# A helical minibinder on a pectinesterase inhibitor domain

The target is a pectinesterase inhibitor domain-containing protein from the olive family, Oleaceae.

Target sequence: MLIRNSLQAPSKIRFTSAETDMKASDLVSDICSKTRNKSTCLQVLSHKHGANLLEIAHTLTENAQTSAVLAYDTVQVLVKLTKNSSLKERYRSCLGNYVRAIDGVAEWKQYLTQENYQNLPSIADAILKETESCDNKFEQPPSEPSQLKRGTQFFEDICSILMVVSNRLIGGIV

The starting design is a three-helix minibinder of 66 residues: SIFEIFAEIALFLVRRRRRADDDDDDDDALERVARQLRKLFRQLLGDENVDEIVDKIIEKIKAMNQ

Structure prediction before any mutation:
């Protein structure tokens, strides 16, 4: 009978109970809908349905730290194994980008922990620009043969999540 | 999927090591990559059977390309 009520009545009773259960899912879903790659975001945050914004942010620092170090270590192997001098030098240049990305993630974590959110978007943007700078080094031939771009794309997608979360933290939604 | 992305990167690194170099320093660098991959997969999937899953993916890719 509540369905008849034009309060959108079926919504209100159902949503009271379902909204409590869906509230955490809504936060993850809302964040991920605003990122560059929704699918990657949902996978990264798959265990954080039900979490609040700060729990999500701390999870992201761990994922971002591990994937930035992974990207650095991968590039380091590529420098050692690559014989083509042009590609080798581009990989060496990317090491600098990933050192700065690792430092940026540590800085992002530090500001998060201090509850000092104002700089978080600019830090996330700087990190993203470092990995894009690495990608741009391979726009000209010879083509990058190692699938590194797929790994850097994953890290860029994490940086997109950091940005969305940064903006929400400044907006005071926790 | 994320697993496929990093499996392809790992396969490329293993193939390149096998083809070109006998340098022991390359083994240390590949070990660091493997440690970070396992750590990332634990973060994304939880702890159970991550090492087995990673090893199976690598083994299947090696078999397909040899």
């Amino acid at each position: 009978m509540l369905i008849r009520n034009s309060l959108q009545a079926p919504s209100k009773i159902r949503f009271t109970s379902a909204e409590t259960d869906m509230k955490a899912s809504d936060l993850v879903s809302d964040i991920c809908s605003k990122t560059r790659n929704k699918s990657t975001c949902l996978q990264v945050l798959s265990h954080k349905h039900g979490a609040n914004l700060l729990e999500i942010a701390h999870t992201l620092t761990e994922n971002a730290q591990t994937s930035a170090v992974l990207a650095y270590d991968t590039v380091q192997v590529l420098v050692k194994l690559t014989k083509n001098s042009s590609l080798k030098e581009r990989y060496r240049s990317c090491l600098g980008n990933y050192v700065r990305a690792i430092d940026g993630v540590a800085e992002w974590k530090q500001y998060l922990t201090q509850e000092n959110y104002q700089n978080l978007p600019s830090i996330a943007d700087a990190i993203l620009k470092e990995t894009e700078s690495c990608d741009n080094k391979f726009e000209q031939p010879p083509s990058e043969p190692s699938q590194l771009k797929r790994g850097t794309q994953f890290f860029e997608d994490i940086c997109s999540i950091l940005m969305v979360v940064s903006n929400r933290l400044i907006g005071g939604i926790v | 999927s994320i697993f496929e992305i990093f499996a392809e990167i790992a396969l490329f690194l293993v193939r390149r090591r096998r083809r070109a170099d006998d340098d022991d320093d390359d083994d240390d660098a590949l070990e660091r990559v493997a440690r970070q991959l396992r750590k990332l997969f634990r973060q994304l999937l939880g702890d159970e059977n991550v090492d087995e899953i990673v090893d199976k993916i690598i083994e299947k890719i090696k078999a397909m390309n040899q």

The site is mostly helical. It includes the target's nonpolar V44, L70, V77, L81 and F154, along with its charged E62, D73, K80 and R150. Every structure and outcome here is a computed prediction, and none has been confirmed by experiment.

All changes are in the binder. Each mutant is made from the running best, initially the starting design, and compared with it.

## The face of helix 2

Binder Q36 lies midway along helix 2, against target V69 and L70. With Q36E, the mutant ranks far lower, and no reliable complex is predicted. Glutamate has nearly the shape of glutamine, so the likely problem is a negative charge beside nonpolar groups and near target D73.

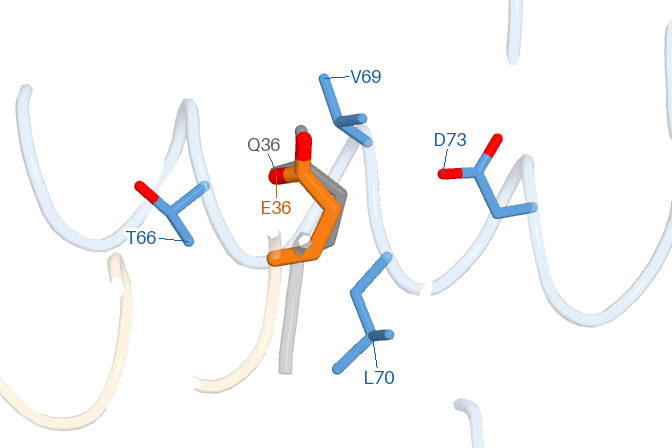
Q36E with target T66, V69, L70 and D73, showing the old side chain in gray, the new one in orange and the target's residues in blue. Dashes in these pictures mark polar contacts in a single prediction; a bond that most other predictions lack is treated as absent in the text.

L37F and L44K together replace two helix 2 leucines. The first rests on target L70; the second touches target V44 and makes a backbone hydrogen bond to target H47. Predicted affinity is much lower, and the binder's placement becomes uncertain. Either a bulky ring or a charge could upset these nonpolar contacts.

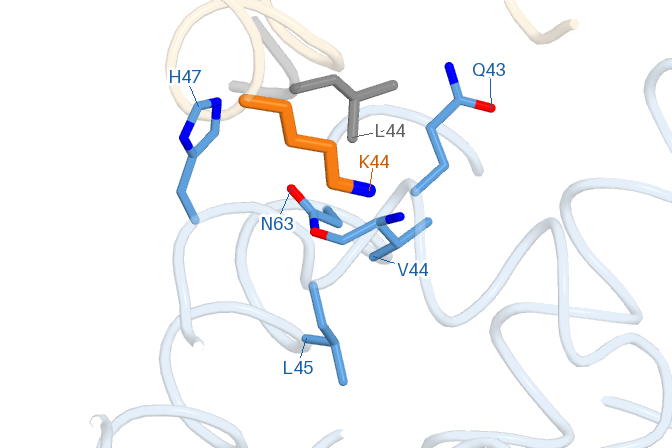
L44K, overlaid on the earlier pose, with target Q43, V44, H47 and N63.

The next mutant pairs R16F with L37N. Binder R16, in helix 1, leans on target L81 and hydrogen-bonds to its backbone, while binder L37 meets target L70. The pair comes out far behind in the prediction, without a dependable pose. Phenylalanine cannot make that hydrogen bond, and asparagine is a poor partner for leucine, so either may be responsible.

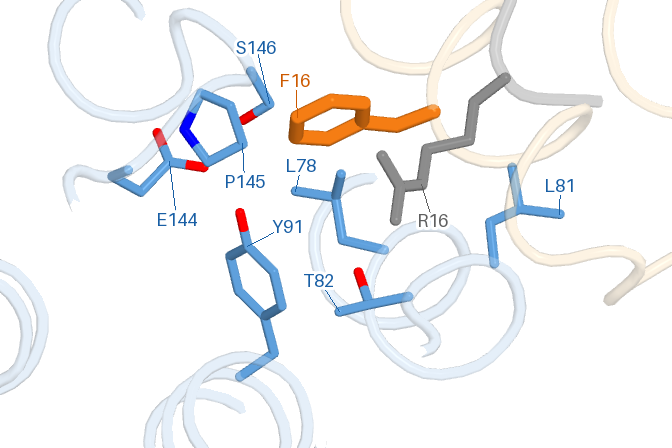
R16F, overlaid on the earlier pose, with target residues including L78, L81, T82 and S146.

## Along the target's D73 to L81 stretch

R17Q alters a helix 1 residue that only grazes target L81. It comes with R32V, which replaces a helix 2 arginine that forms a salt bridge with target D73 and a hydrogen bond with target Q76. This is a much poorer predicted binder, with no settled position. Valine offers nothing to those polar partners and is less favorable in a helix, making it the likelier cause, though the changes are not separated.

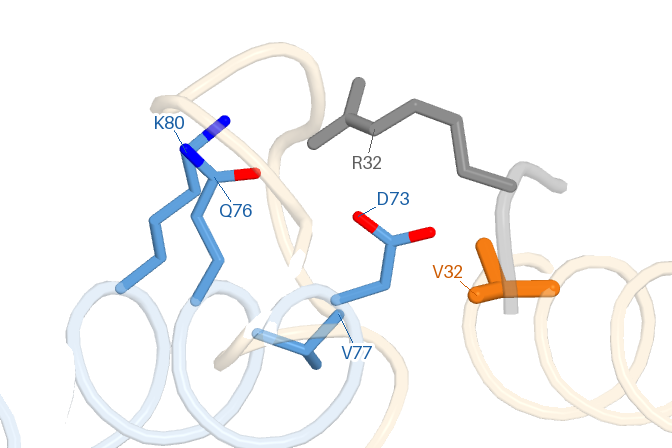
R32V, overlaid on the earlier pose, with target D73, Q76, V77 and K80.

A29V enlarges a helix 2 alanine that sits against target K80. The change is predicted to be very harmful, leaving the docking unresolved. Valine branches right next to the backbone, which may suit neither the helix nor this close approach to the target.

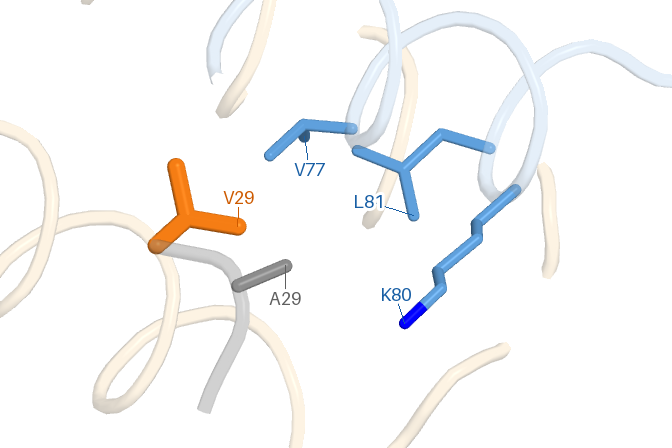
A29V, overlaid on the earlier pose, with target V77, K80 and L81.

Binder I9, in helix 1, contacts target Q147, and binder L30, in helix 2, contacts target V77. Combining I9E and L30M gives a mutant that ranks far lower and yields no trustworthy complex. Methionine remains nonpolar, so a partly buried glutamate is the more plausible culprit, but that is an inference.

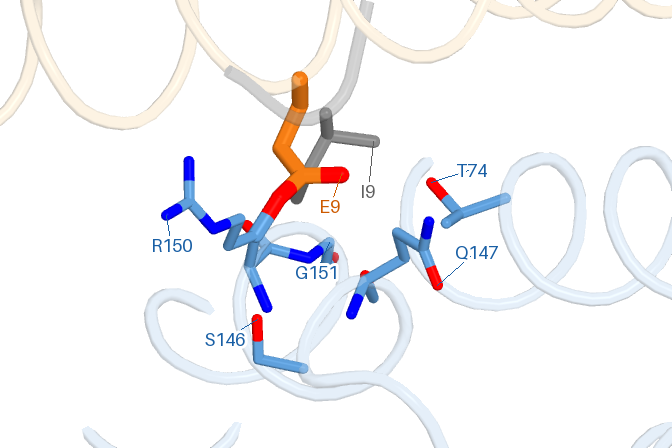
I9E with target T74, S146, Q147, R150 and G151.

F12Y adds a hydroxyl to a helix 1 ring that lies on target L78, P145 and S146, while A29L lengthens the side chain facing target K80. The mutant comes out behind in the prediction. Binder L29 reaches target Q76, V77 and K80, but binder Y12 only brushes target L78. Binder I9 and L13 also lose target Q147 and L78, respectively. Helix 2 seems to gain contact at the expense of helix 1.

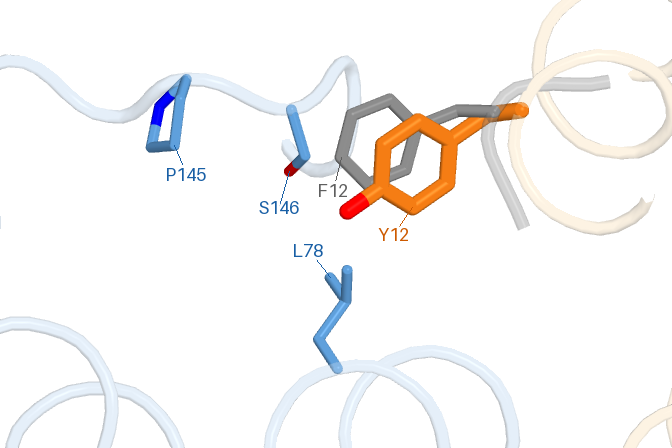
F12Y with target L78, P145 and S146.

R32N shortens and neutralizes the arginine that bonds to target D73 and Q76. The change is predicted to be harmless, ranking about level with the running best, and is not carried forward. The asparagine simply rests against target D73. The salt bridge therefore looks dispensable when a neutral polar side chain takes its place.

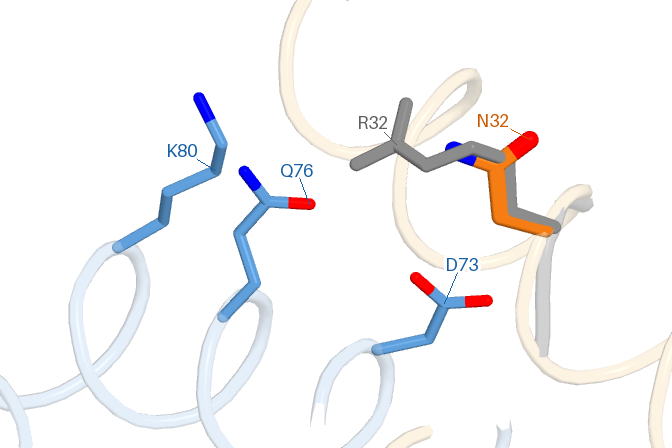
R32N with target D73, Q76 and K80.

## The edges of the site

E8D shortens the helix 1 acid paired with target R150, and R16L replaces the arginine that lies on target L81 and bonds to its backbone. The mutant ranks higher and becomes the running best, carrying both changes forward.

Binder D8 keeps the salt bridge, and binder L16 stays on target L81 without the hydrogen bond. Binder I2 gains a backbone hydrogen bond to target Q43, and binder F12 trades target P145 for Q147. Binder I9 and L13 lose target Q147 and V77, respectively. Leucine against leucine is a natural match, but neither change can take the credit alone.

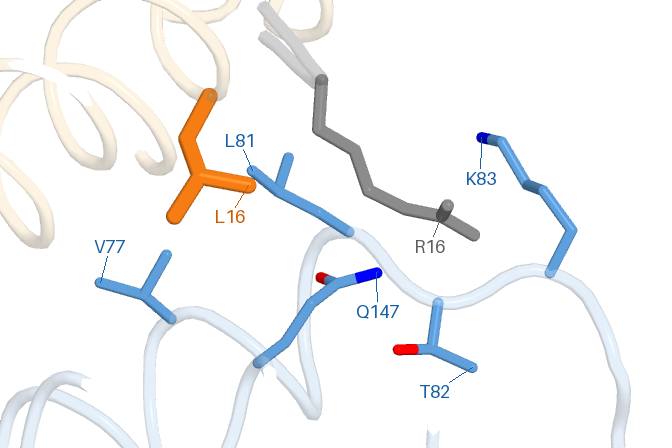
R16L with target V77, L81, T82, K83 and Q147.

D8S removes the charge facing target R150, while L44D puts an acid in place of the leucine now touching target V44 and F154. Predicted affinity is far lower, and no convincing pose emerges. The lost salt bridge may matter, but as with L44K, a charge lands on a nonpolar patch where shedding its water would be costly.

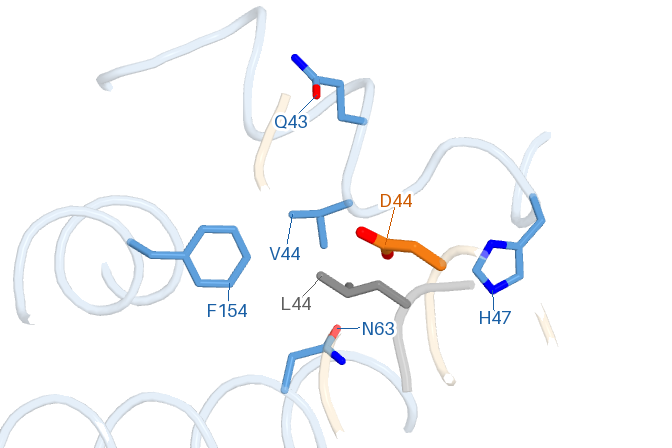
L44D, overlaid on the earlier pose, with target V44, H47, N63 and F154.

S1Y places a large ring at the binder's N-terminus, where serine scarcely reaches target Q43. The result is a poorer predicted binder. The tyrosine hydrogen-bonds to target N37 and lies against target N37 and T40, so the new contacts do not explain the decline.

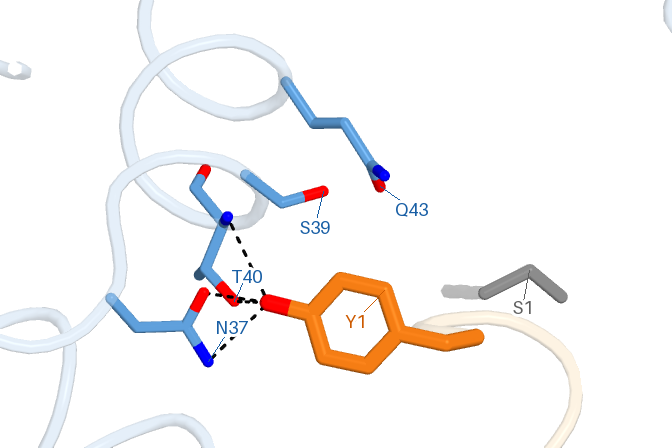
S1Y with target N37, S39, T40 and Q43, the old binder overlaid on the new pose.

V33H and Q43S both fall in helix 2. Binder V33 touches target D73; binder Q43 lies along target E62 and T66 and hydrogen-bonds to the threonine. This mutant ranks lower. The pose moves, with the histidine on target L70 and the serine only skimming target E62. Binder S1, I2 and F6 find new contacts, but binder I2 loses its hydrogen bond, D8 its salt bridge and L30 its hold on target V77. Serine is probably too short to replace glutamine, though the histidine could also drive the movement.

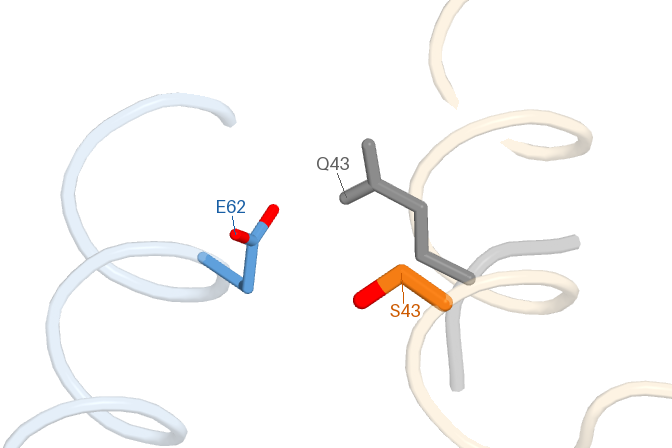
Q43S with target E62, the old binder overlaid on the new pose.

R32E reverses the charge of the binder residue bonded to target D73 and Q76. It comes out far behind in the prediction, and the binder cannot be placed with confidence. Since asparagine is tolerated here, repulsion from target D73 is a better explanation than the missing salt bridge.

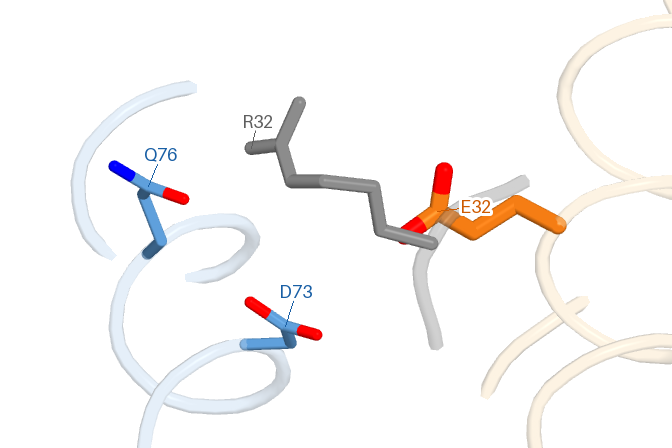
R32E, overlaid on the earlier pose, with target D73 and Q76.

## The contact with target L81

L16I reshapes the side chain on target L81, and Q36W puts a broad ring where glutamine meets target V69 and L70. Predicted affinity is lower. In a shifted pose, the isoleucine touches target V77, L78 and L81, and the tryptophan covers target T66 and V69. Binder I9 and F12 gain contacts, but binder L30 leaves target V77 and binder R32 loses both polar bonds. The tryptophan may be prying helix 2 away, although its effect is not isolated.

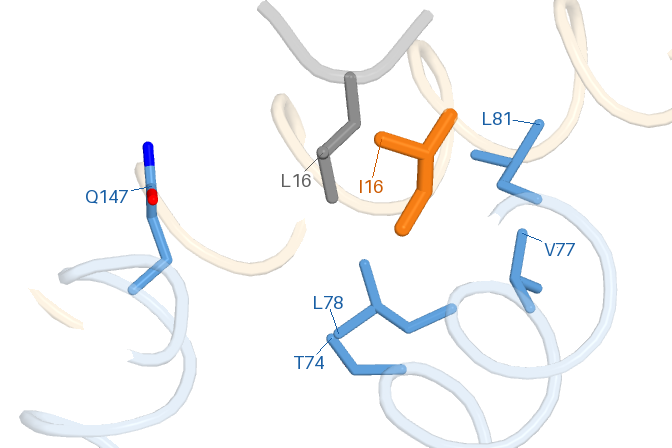
L16I with target T74, V77, L78, L81 and Q147.

L16P changes only the leucine resting on target L81. It is predicted to be harmful. Proline makes no lasting contact with the target, and binder I2 loses its hydrogen bond, although binder I9, F12 and L13 recover earlier partners. Both the lost packing and proline's tendency to disrupt helices probably contribute.

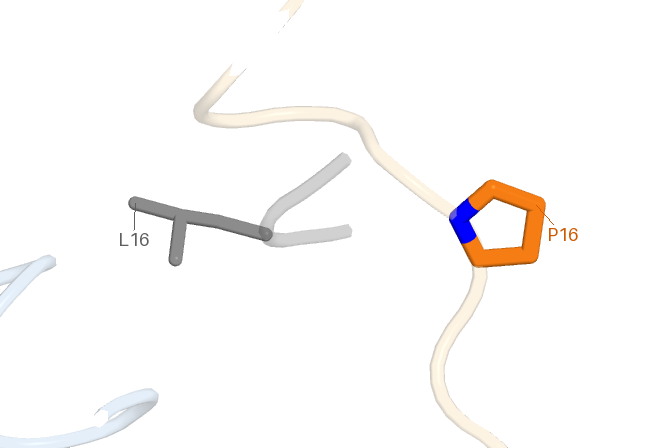
L16P, the old binder overlaid on the new pose, with no target residue near enough to draw.

L16F enlarges the same leucine, alongside Q43D at the binder glutamine that contacts target E62 and T66. The mutant ranks much lower, and its binding mode is uncertain. Aspartate would bring a like charge toward target E62. Phenylalanine at position 16 also appears in an earlier mutant that falls far behind, so it remains a suspect too.

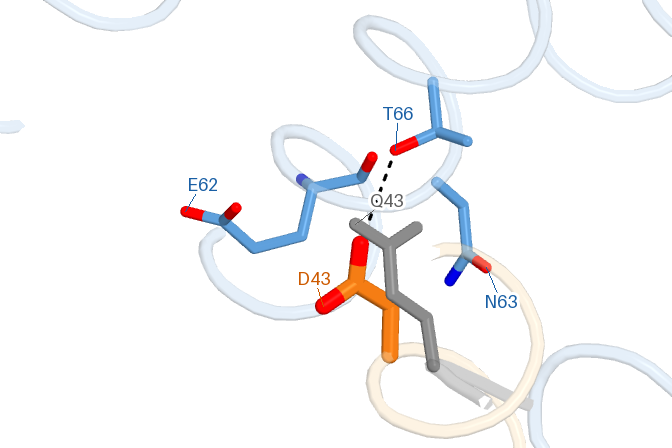
Q43D with target E62, N63 and T66.

## The supporting helix and helix 2

V54A trims a helix 3 residue that has no consistent contact with the target. The mutant is a better predicted binder and becomes the running best. The alanine also stays clear of the target, but the pose adjusts: binder S1 makes a backbone hydrogen bond to target Q43, binder I5 settles against that same residue, and binder R19 hydrogen-bonds to target S146. The effect appears indirect, perhaps through altered packing among the binder's helices.

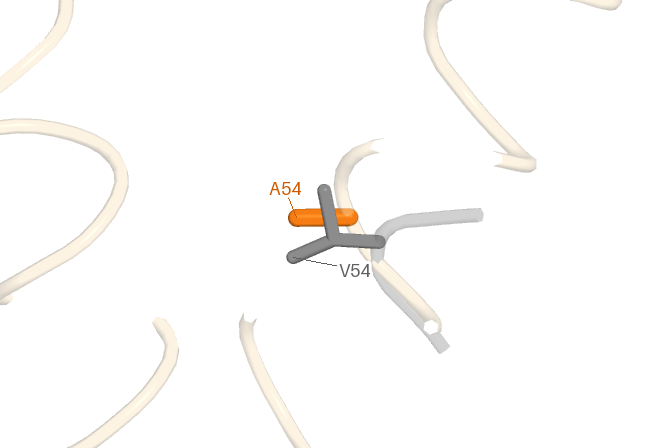
V54A, with no target residue near enough to draw.

A29G and L30A shrink neighboring helix 2 residues that meet target K80 and V77, respectively. Together they are predicted to be very harmful. Both now make only glancing contact with target V77, and the pose changes. Binder D8 and F12 pick up packing on target R150 and L78, respectively, but binder S1 and I5 leave target Q43 and binder F12 leaves target R150. Lost nonpolar surface and glycine's flexibility could both weaken this end of the helix.

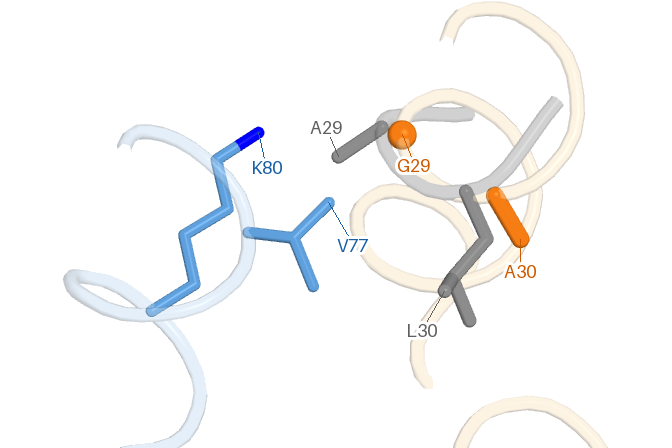
A29G and L30A with target V77 and K80.

D26Y replaces a helix 2 aspartate that lightly touches target K80 and L81, while L40G removes the side chain lying on target T66 and F154. The mutant ranks far lower, with no credible docked arrangement. Glycine probably leaves a cavity and loosens the helix, though the tyrosine may add to the damage.

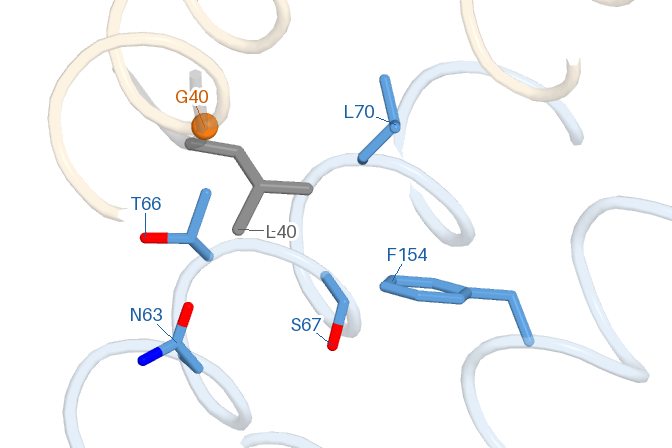
L40G with target N63, T66, S67, L70 and F154.

## The interface as a whole

The best design carries E8D, R16L and V54A, and ranks far higher than the start, with a confidently predicted interface.

Final sequence: SIFEIFADIALFLVRLRRRADDDDDDDDALERVARQLRKLFRQLLGDENVDEIADKIIEKIKAMNQ

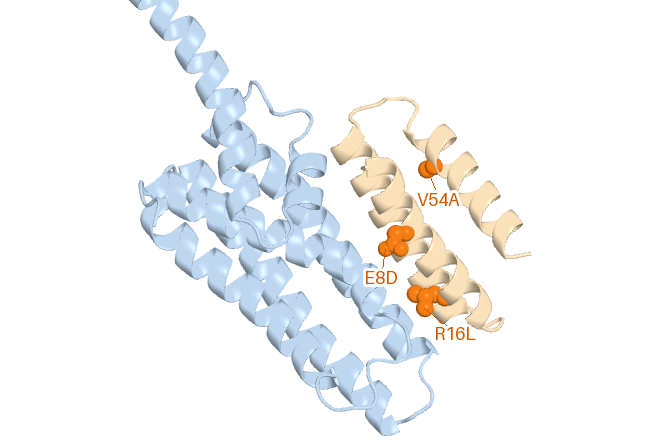
The final complex, with the target in pale blue, the binder in pale orange and the side chains that differ from the start as orange spheres.

The predictions favor a nonpolar face spread over two helices. On helix 2, binder L30 meets target V77, L37 meets target L70, L40 meets target T66 and F154, and L44 meets target V44 and F154. On helix 1, binder I5 meets target F154, I9 meets target L70, F12 lies across target T74, Q147, R150 and G151, and L16 covers target V77 and L81. Much of the support for these side chains comes from paired changes, so their individual importance is uncertain.

Around this face, the predictions favor alanine at binder position 29 and neutral glutamines at 36 and 43. Position 32, opposite target D73, accepts arginine or asparagine. Away from the interface, alanine is preferred to valine at binder position 54.

They disfavor acids near target D73, proline at binder position 16, valine at 29 and tyrosine at 1. Less directly, they argue against an acid near target E62, charges at binder positions 9 and 44, and glycine or added aromatic bulk on the face of helix 2.